The target is a HIT domain-containing protein.

Target sequence: MLTNRQSSTAHNAEKGGLFIMKKDDCIFCKLANGDIPTNALYEDDIVKVIFDLGPATRGHVLVVPKEHFDNIFSMDEKTAGHVFAVASKIAKFLNDELGCDGMNLLQNNGEIAGQTVFHFHMHIIPRYKGDSVSLKWQEGKLDEKLAHDLIEKLASQQ

Starting binder, a nanobody (VHH), numbered sequentially along the chain: QVQLQESGGGLVQAGGSLRLSCAASGTISSNNVMGWYRQAPGKEREFVATILIDGVTGYADSVKGRFTISRDNAKNTVYLQMNSLKPEDTAVYYCAVIELSAPGSWRATYYWGQGTQVTVSS

All structures and binding outcomes here are computed predictions, and none has been checked by experiment.

The first step is V33L/L100I, and predicted binding drops. In the starting design, binder Val33 in CDR1 rests on target Pro37, while binder Leu100 in CDR3 lies against target Ile27, Ile36 and Leu53. Both changes preserve hydrophobic character, so side-chain size or branching may matter at one or both sites. The variant has no reliable pose in which to check this, and the starting design remains the parent sequence.

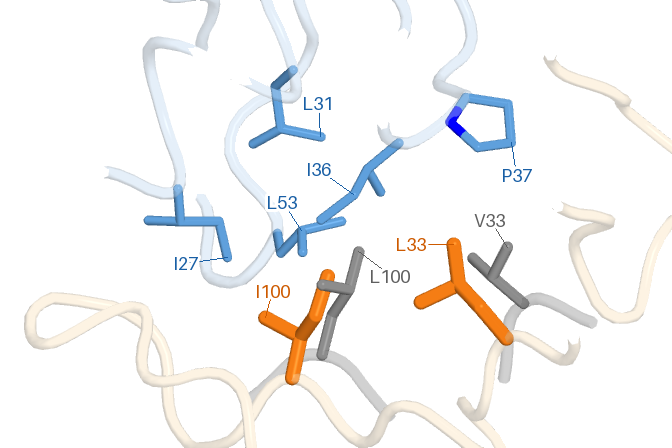
V33L and L100I near target Ile27, Leu31, Ile36, Pro37 and Leu53, with old side chains in gray, new ones in orange and target residues in blue. Dashes in these pictures mark polar contacts in a single prediction; the description keeps to bonds found in a majority of the models.

Once I51E/I98L is introduced, the modelled interaction weakens sharply. Binder Ile51 only grazes target Pro37, whereas binder Ile98 packs against target Ile36. The new contacts are uncertain. A charge at position 51 might disturb CDR2, or leucine might fit Ile36 less well, and this step cannot separate the two.

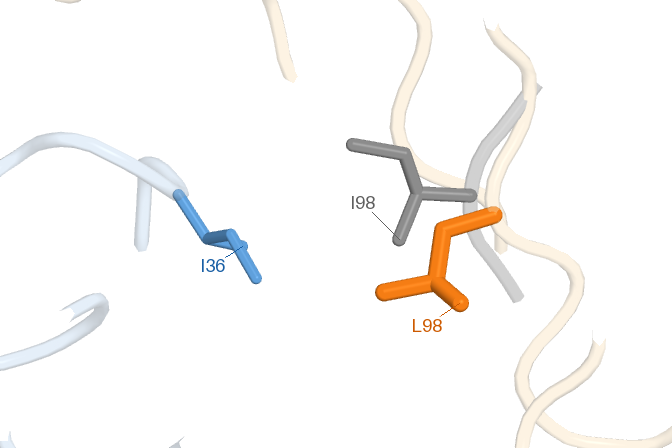
I98L beside target Ile36, with the variant laid onto the parent's pose.

The S105N/R107N variant is predicted to bind much more weakly than the parent sequence. Binder Ser105 brushes target Thr116 and Val117, and binder Arg107 just reaches target Ile27. Such light contacts do not explain the loss, and the variant cannot be placed with confidence. Both positions flank binder Trp106, which sits in a largely hydrophobic pocket of the target, so an effect on loop shape is possible.

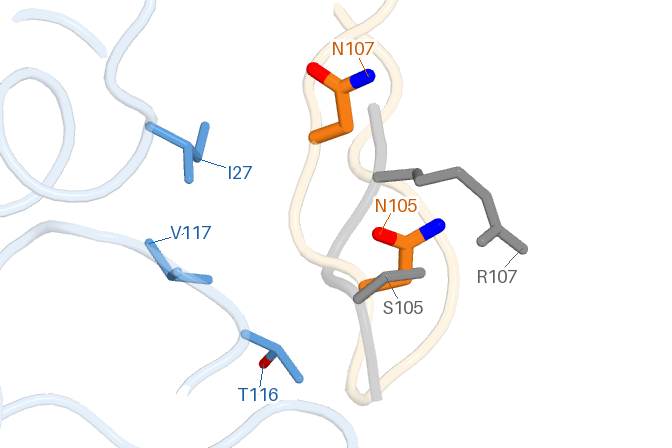
S105N and R107N with target Ile27, Thr116 and Val117.

Given R107Y/A108F, predicted binding falls steeply. In the parent, binder Arg107 and Ala108 both lie at the edge of target Ile27, and the alanine also skims target Ile36. Aromatic rings might seem suited to these nonpolar neighbours, yet no dependable pose emerges. There may be too little room for them, or the loop may need its arginine.

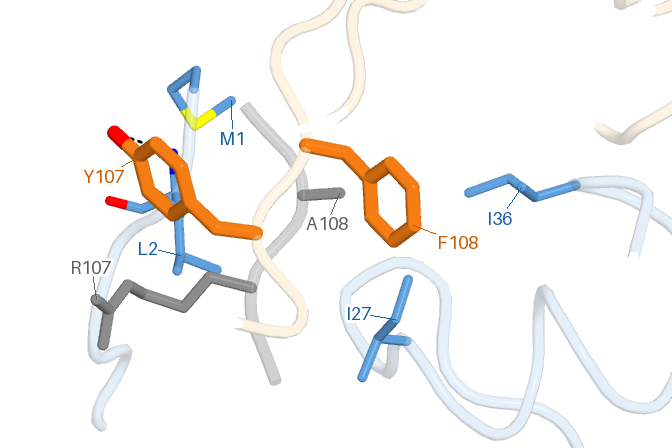
R107Y and A108F with target Met1, Leu2, Ile27 and Ile36.

With V56F/R107H in place, the computed interaction weakens. Binder Val56 in CDR2 lightly touches the target loop from Pro37 to Asn39, and binder Arg107 has only its marginal contact with target Ile27. Where the new side chains settle is unclear. Every variant so far that replaces Arg107 fares worse, which suggests a role for it, although another change accompanies it each time.

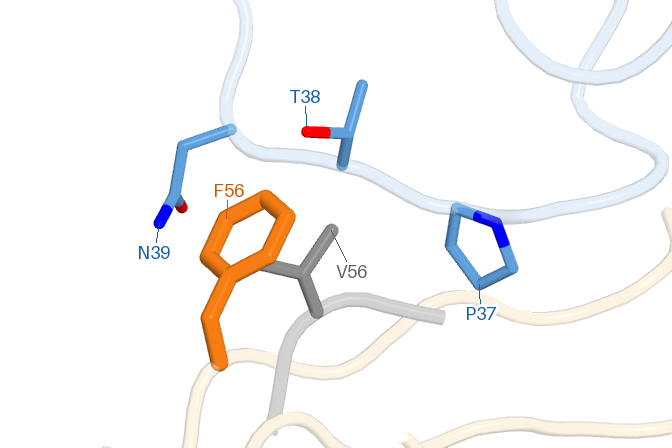
V56F next to target Pro37, Thr38 and Asn39.

The T50D/I51K variant is expected to bind far more weakly than the parent sequence. Binder Thr50 hydrogen-bonds to the backbone of target Asp35 and leans on target Pro37, which binder Ile51 scarcely reaches. Aspartate gives up threonine's hydroxyl and methyl groups and would bring a negative charge near an acidic residue. That is a plausible cost, but the pose is unresolved and the lysine may contribute too.

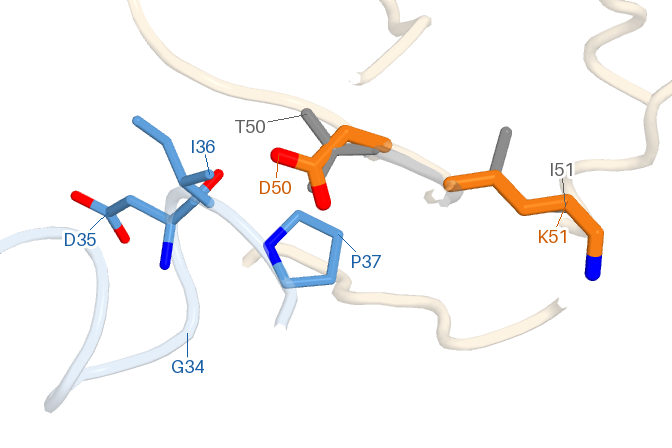
T50D and I51K laid onto the parent's pose, beside target Gly34, Asp35, Ile36 and Pro37.

Predicted binding, given V56F/Y110W, stays about level. Binder Tyr110 hydrogen-bonds to target Lys30. The tryptophan instead packs against target Asp25, hydrogen-bonds to that residue's backbone, and uses its own backbone to bond with target Asn4. Binder Phe56 only grazes target Pro37.

The pose also shifts. Binder Val33 and Thr50 move their packing from target Pro37 to Ile36, binder Ile98 loses that isoleucine, and binder Tyr37 meets target Lys30. Gains and losses appear to cancel, so new contacts alone are no proof of improvement. The parent sequence is kept.

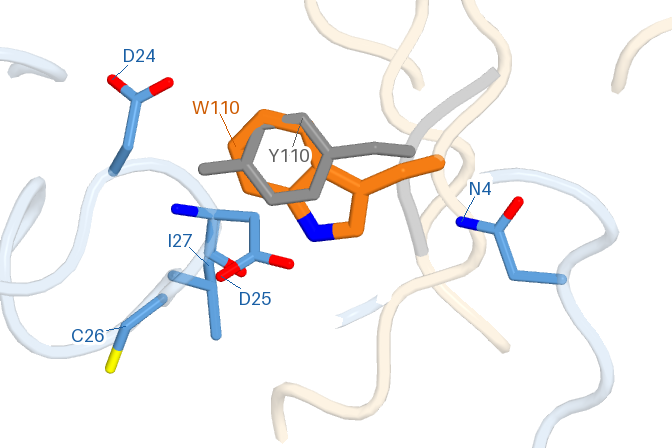
Y110W with target Asn4, Asp24, Asp25, Cys26 and Ile27, the old binder laid onto the new pose.

Once I51W/W106I is made, the modelled interaction becomes much weaker. Binder Trp106 nestles among target Ile27, Phe28, Leu31, Asp52, Leu53, Leu62 and Val117. Isoleucine is also hydrophobic, but probably too small to fill the space of an indole ring. The variant has no trustworthy pose, and added bulk at binder position 51, on the fringe of target Pro37, could also hurt.

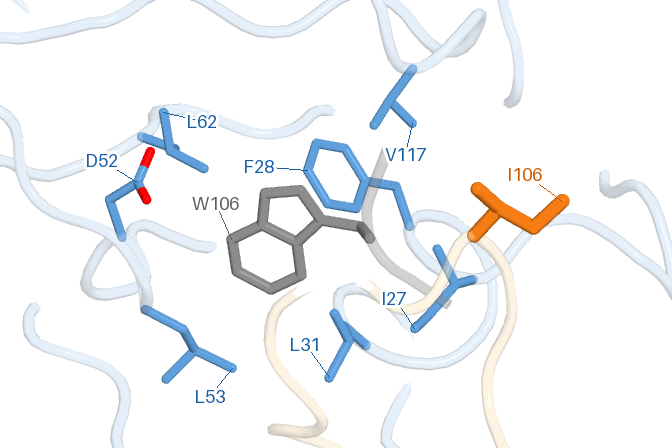
W106I laid onto the parent's pose, among target residues including Ile27, Phe28, Leu31, Leu62 and Val117.

The T50L/V56A variant is predicted to show much weaker binding than the parent sequence. A leucine side chain cannot reproduce the hydrogen bond from binder Thr50 to the backbone of target Asp35, and alanine shortens binder Val56, which hardly reaches the target as it is. The new contacts are unknown, but both a charged and a nonpolar replacement of Thr50 now accompany large losses.

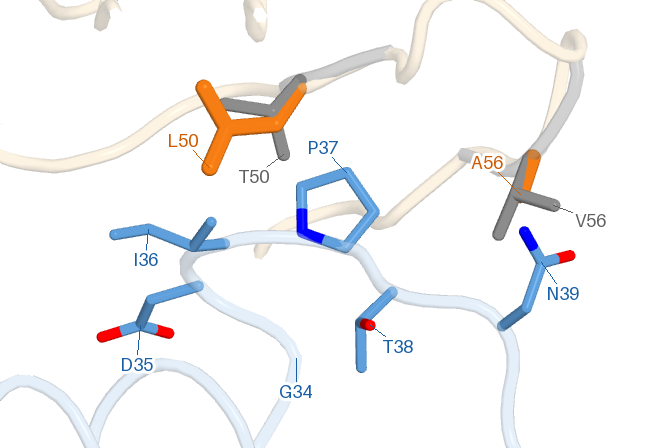
T50L and V56A laid onto the parent's pose, along target Gly34 to Asn39.

With T50L/S105M, computed binding again drops steeply. Binder Thr50 loses its hydroxyl as before, while a long methionine replaces binder Ser105 beside target Thr116 and Val117. No convincing pose results. T50L is the common suspect in this step and the previous one, though crowding at position 105 may add to the damage.

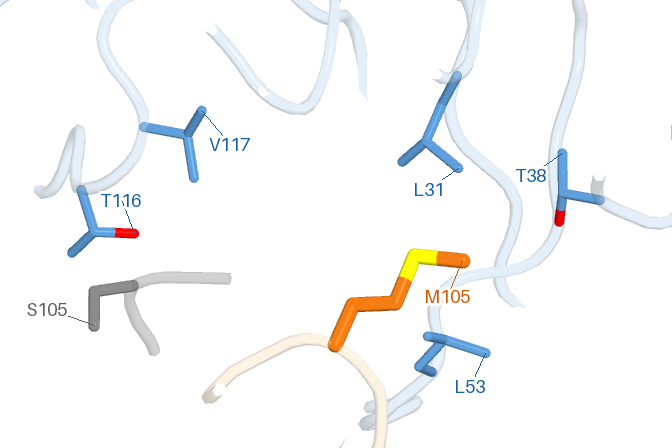
S105M laid onto the parent's pose, with target Leu31, Thr38, Leu53, Thr116 and Val117.

When D54N/W106M is introduced, the predicted interaction weakens greatly. In the parent, binder Asp54 hydrogen-bonds to target Asn39, and binder Trp106 fills the pocket around target Phe28. Neither replacement can be located reliably. Asparagine could in principle keep a hydrogen bond, whereas flexible methionine cannot supply a broad, flat ring. Losing the tryptophan is a likely cause, but losing the aspartate's charge may matter as well.

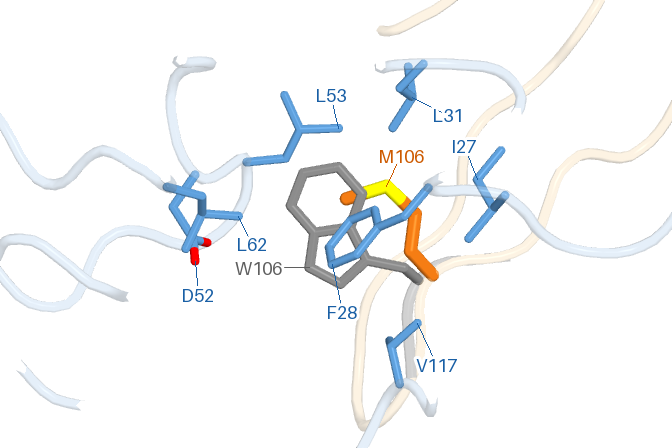
W106M among target residues including Ile27, Phe28, Leu31, Leu53 and Val117.

The N31F/S105G variant is expected to bind more strongly than the parent sequence. Binder position 31 in CDR1 has no lasting target contact as either asparagine or phenylalanine. Binder Gly105 still brushes target Thr116 but no longer Val117. Nearby, binder Gly104 loses its backbone hydrogen bond to target Thr116, while binder Trp106 gains packing against target Ile50.

Glycine permits backbone angles that other residues resist, so it may let the tryptophan settle further into its pocket. Neither change is tested alone, however, and both are carried into the new parent sequence.

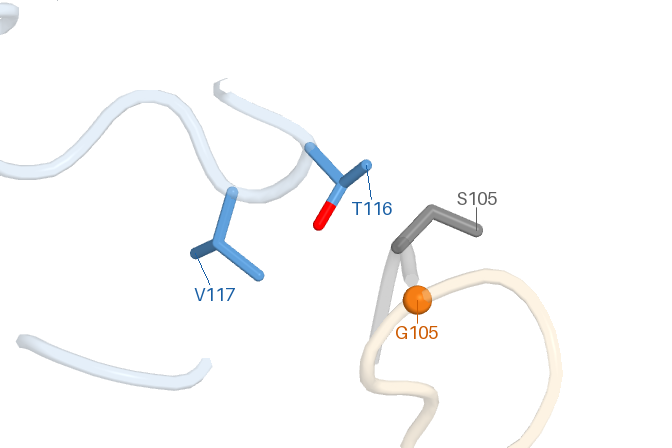
S105G beside target Thr116 and Val117.

Given D54L/R107Y, predicted binding falls far below that of the new parent. Leucine has no polar group to keep the hydrogen bond between binder Asp54 and target Asn39. Tyrosine again displaces binder Arg107 from its place near target Ile27. With the variant's pose in doubt, either change could be responsible.

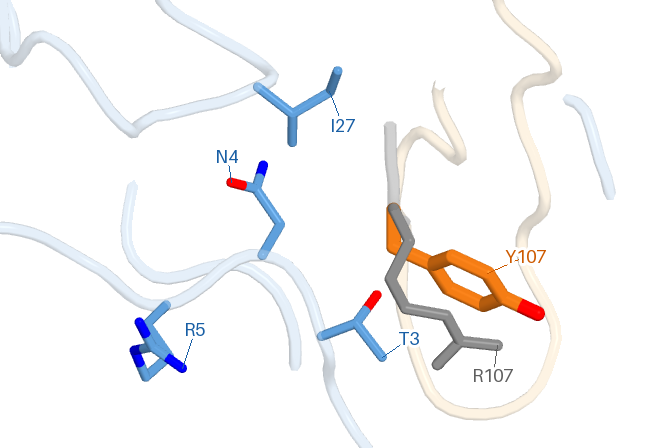
R107Y with target Thr3, Asn4, Arg5 and Ile27.

Once L52N/I53R is introduced, the modelled interaction strengthens. Binder Leu52 lies against target Pro37 and Thr38, and the asparagine trades this packing for a hydrogen bond to target Asn39. Binder position 53 makes no consistent contact before or after. Elsewhere, binder Phe31 now rests on target Leu53, and binder Asp54 adds packing against target Asn39.

A polar partner seems to suit this end of the target loop, and arginine may tolerate solvent better than isoleucine. The credit belongs to the pair, and both changes join the parent sequence.

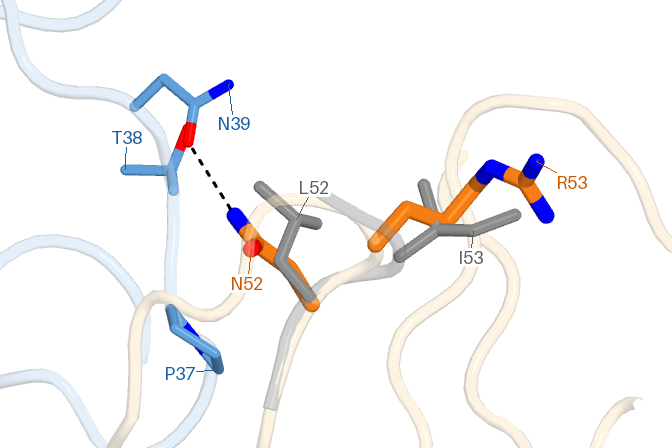
L52N and I53R near target Pro37, Thr38 and Asn39.

The D54S/Y110N variant is expected to bind far more weakly than this updated parent. Serine at binder position 54 keeps a hydrogen bond to target Asn39 but lacks the aspartate's packing and charge. Binder Asn110 makes no stable target contact, probably because it is too short to reach target Lys30 as the tyrosine does. Preserving the bond to Asn39 is evidently not enough when these other features go.

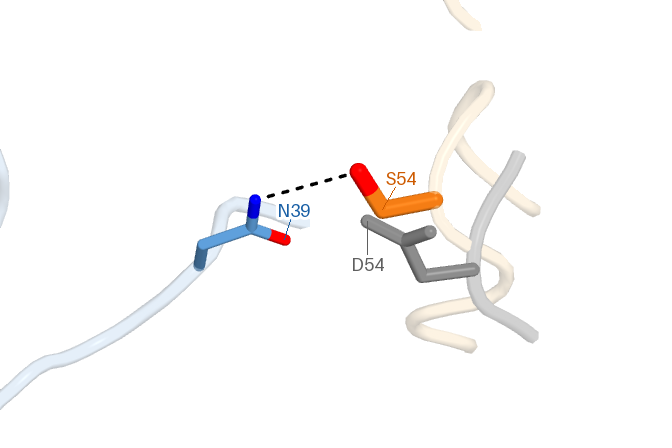
D54S beside target Asn39.

With D54I/V56A, predicted binding drops heavily. Binder Ile54 still packs against target Asn39, but the hydrogen bond is gone. Binder Val56, which in the current parent sits against target Pro37, becomes an alanine that merely skims Pro37 and Asn39. Both losses plausibly loosen the modelled hold of CDR2 on this loop, and the parent sequence stands.

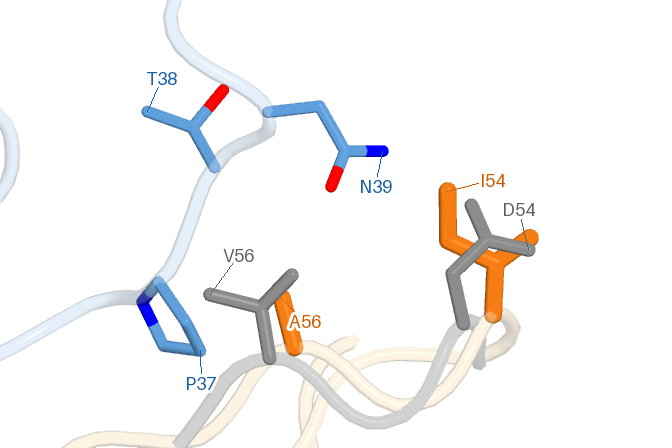
D54I and V56A with target Pro37, Thr38 and Asn39.

The best design overall carries N31F/L52N/I53R/S105G. It is predicted to bind far better than the starting design, and its interface is modelled with confidence.

Final sequence: QVQLQESGGGLVQAGGSLRLSCAASGTISSFNVMGWYRQAPGKEREFVATINRDGVTGYADSVKGRFTISRDNAKNTVYLQMNSLKPEDTAVYYCAVIELSAPGGWRATYYWGQGTQVTVSS

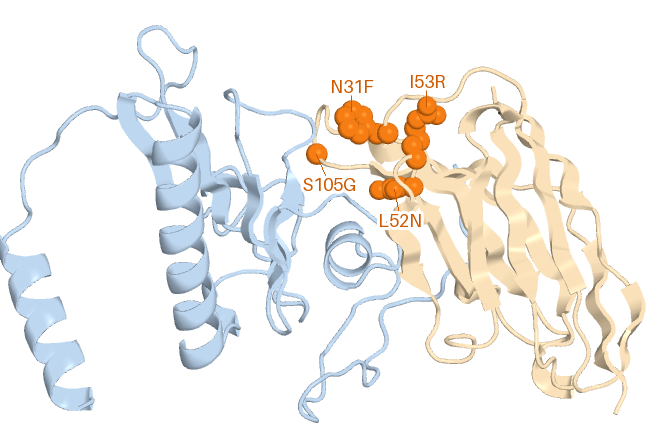
The final complex, with the target in pale blue, the binder in pale orange and the side chains changed from the start as orange spheres.

For this target, the predictions favor a large aromatic side chain in the hydrophobic pocket. Binder Trp106 fills that role among target Ile27, Phe28, Leu31, Ile50, Leu53, Leu62 and Val117. Around it, nonpolar binder Phe31, Ile98, Leu100 and Ala102 together cover target Ile27, Ile36 and Leu53. Glycine at binder position 105 is favored in combination with Phe31, and position 110 appears to need a long aromatic hydrogen-bonding residue, such as the tyrosine that reaches target Lys30.

Along the target loop from Asp35 to Asn39, they favor close packing followed by polar contacts. Binder Phe47 rests on target Asp35, binder Thr50 bonds to its backbone, and compact binder Val33, Thr50 and Val56 meet target Pro37. Binder Asn52, introduced together with Arg53, joins Asp54 in hydrogen-bonding to target Asn39.

The predictions argue against shrinking binder Trp106, replacing Thr50 or Asp54, or shortening Val56 or Tyr110. Variants lacking Arg107 also fare poorly despite its faint contact, and even conservative hydrophobic swaps can be costly. Because every step pairs two changes, these preferences are firmer for the combinations than for any single residue.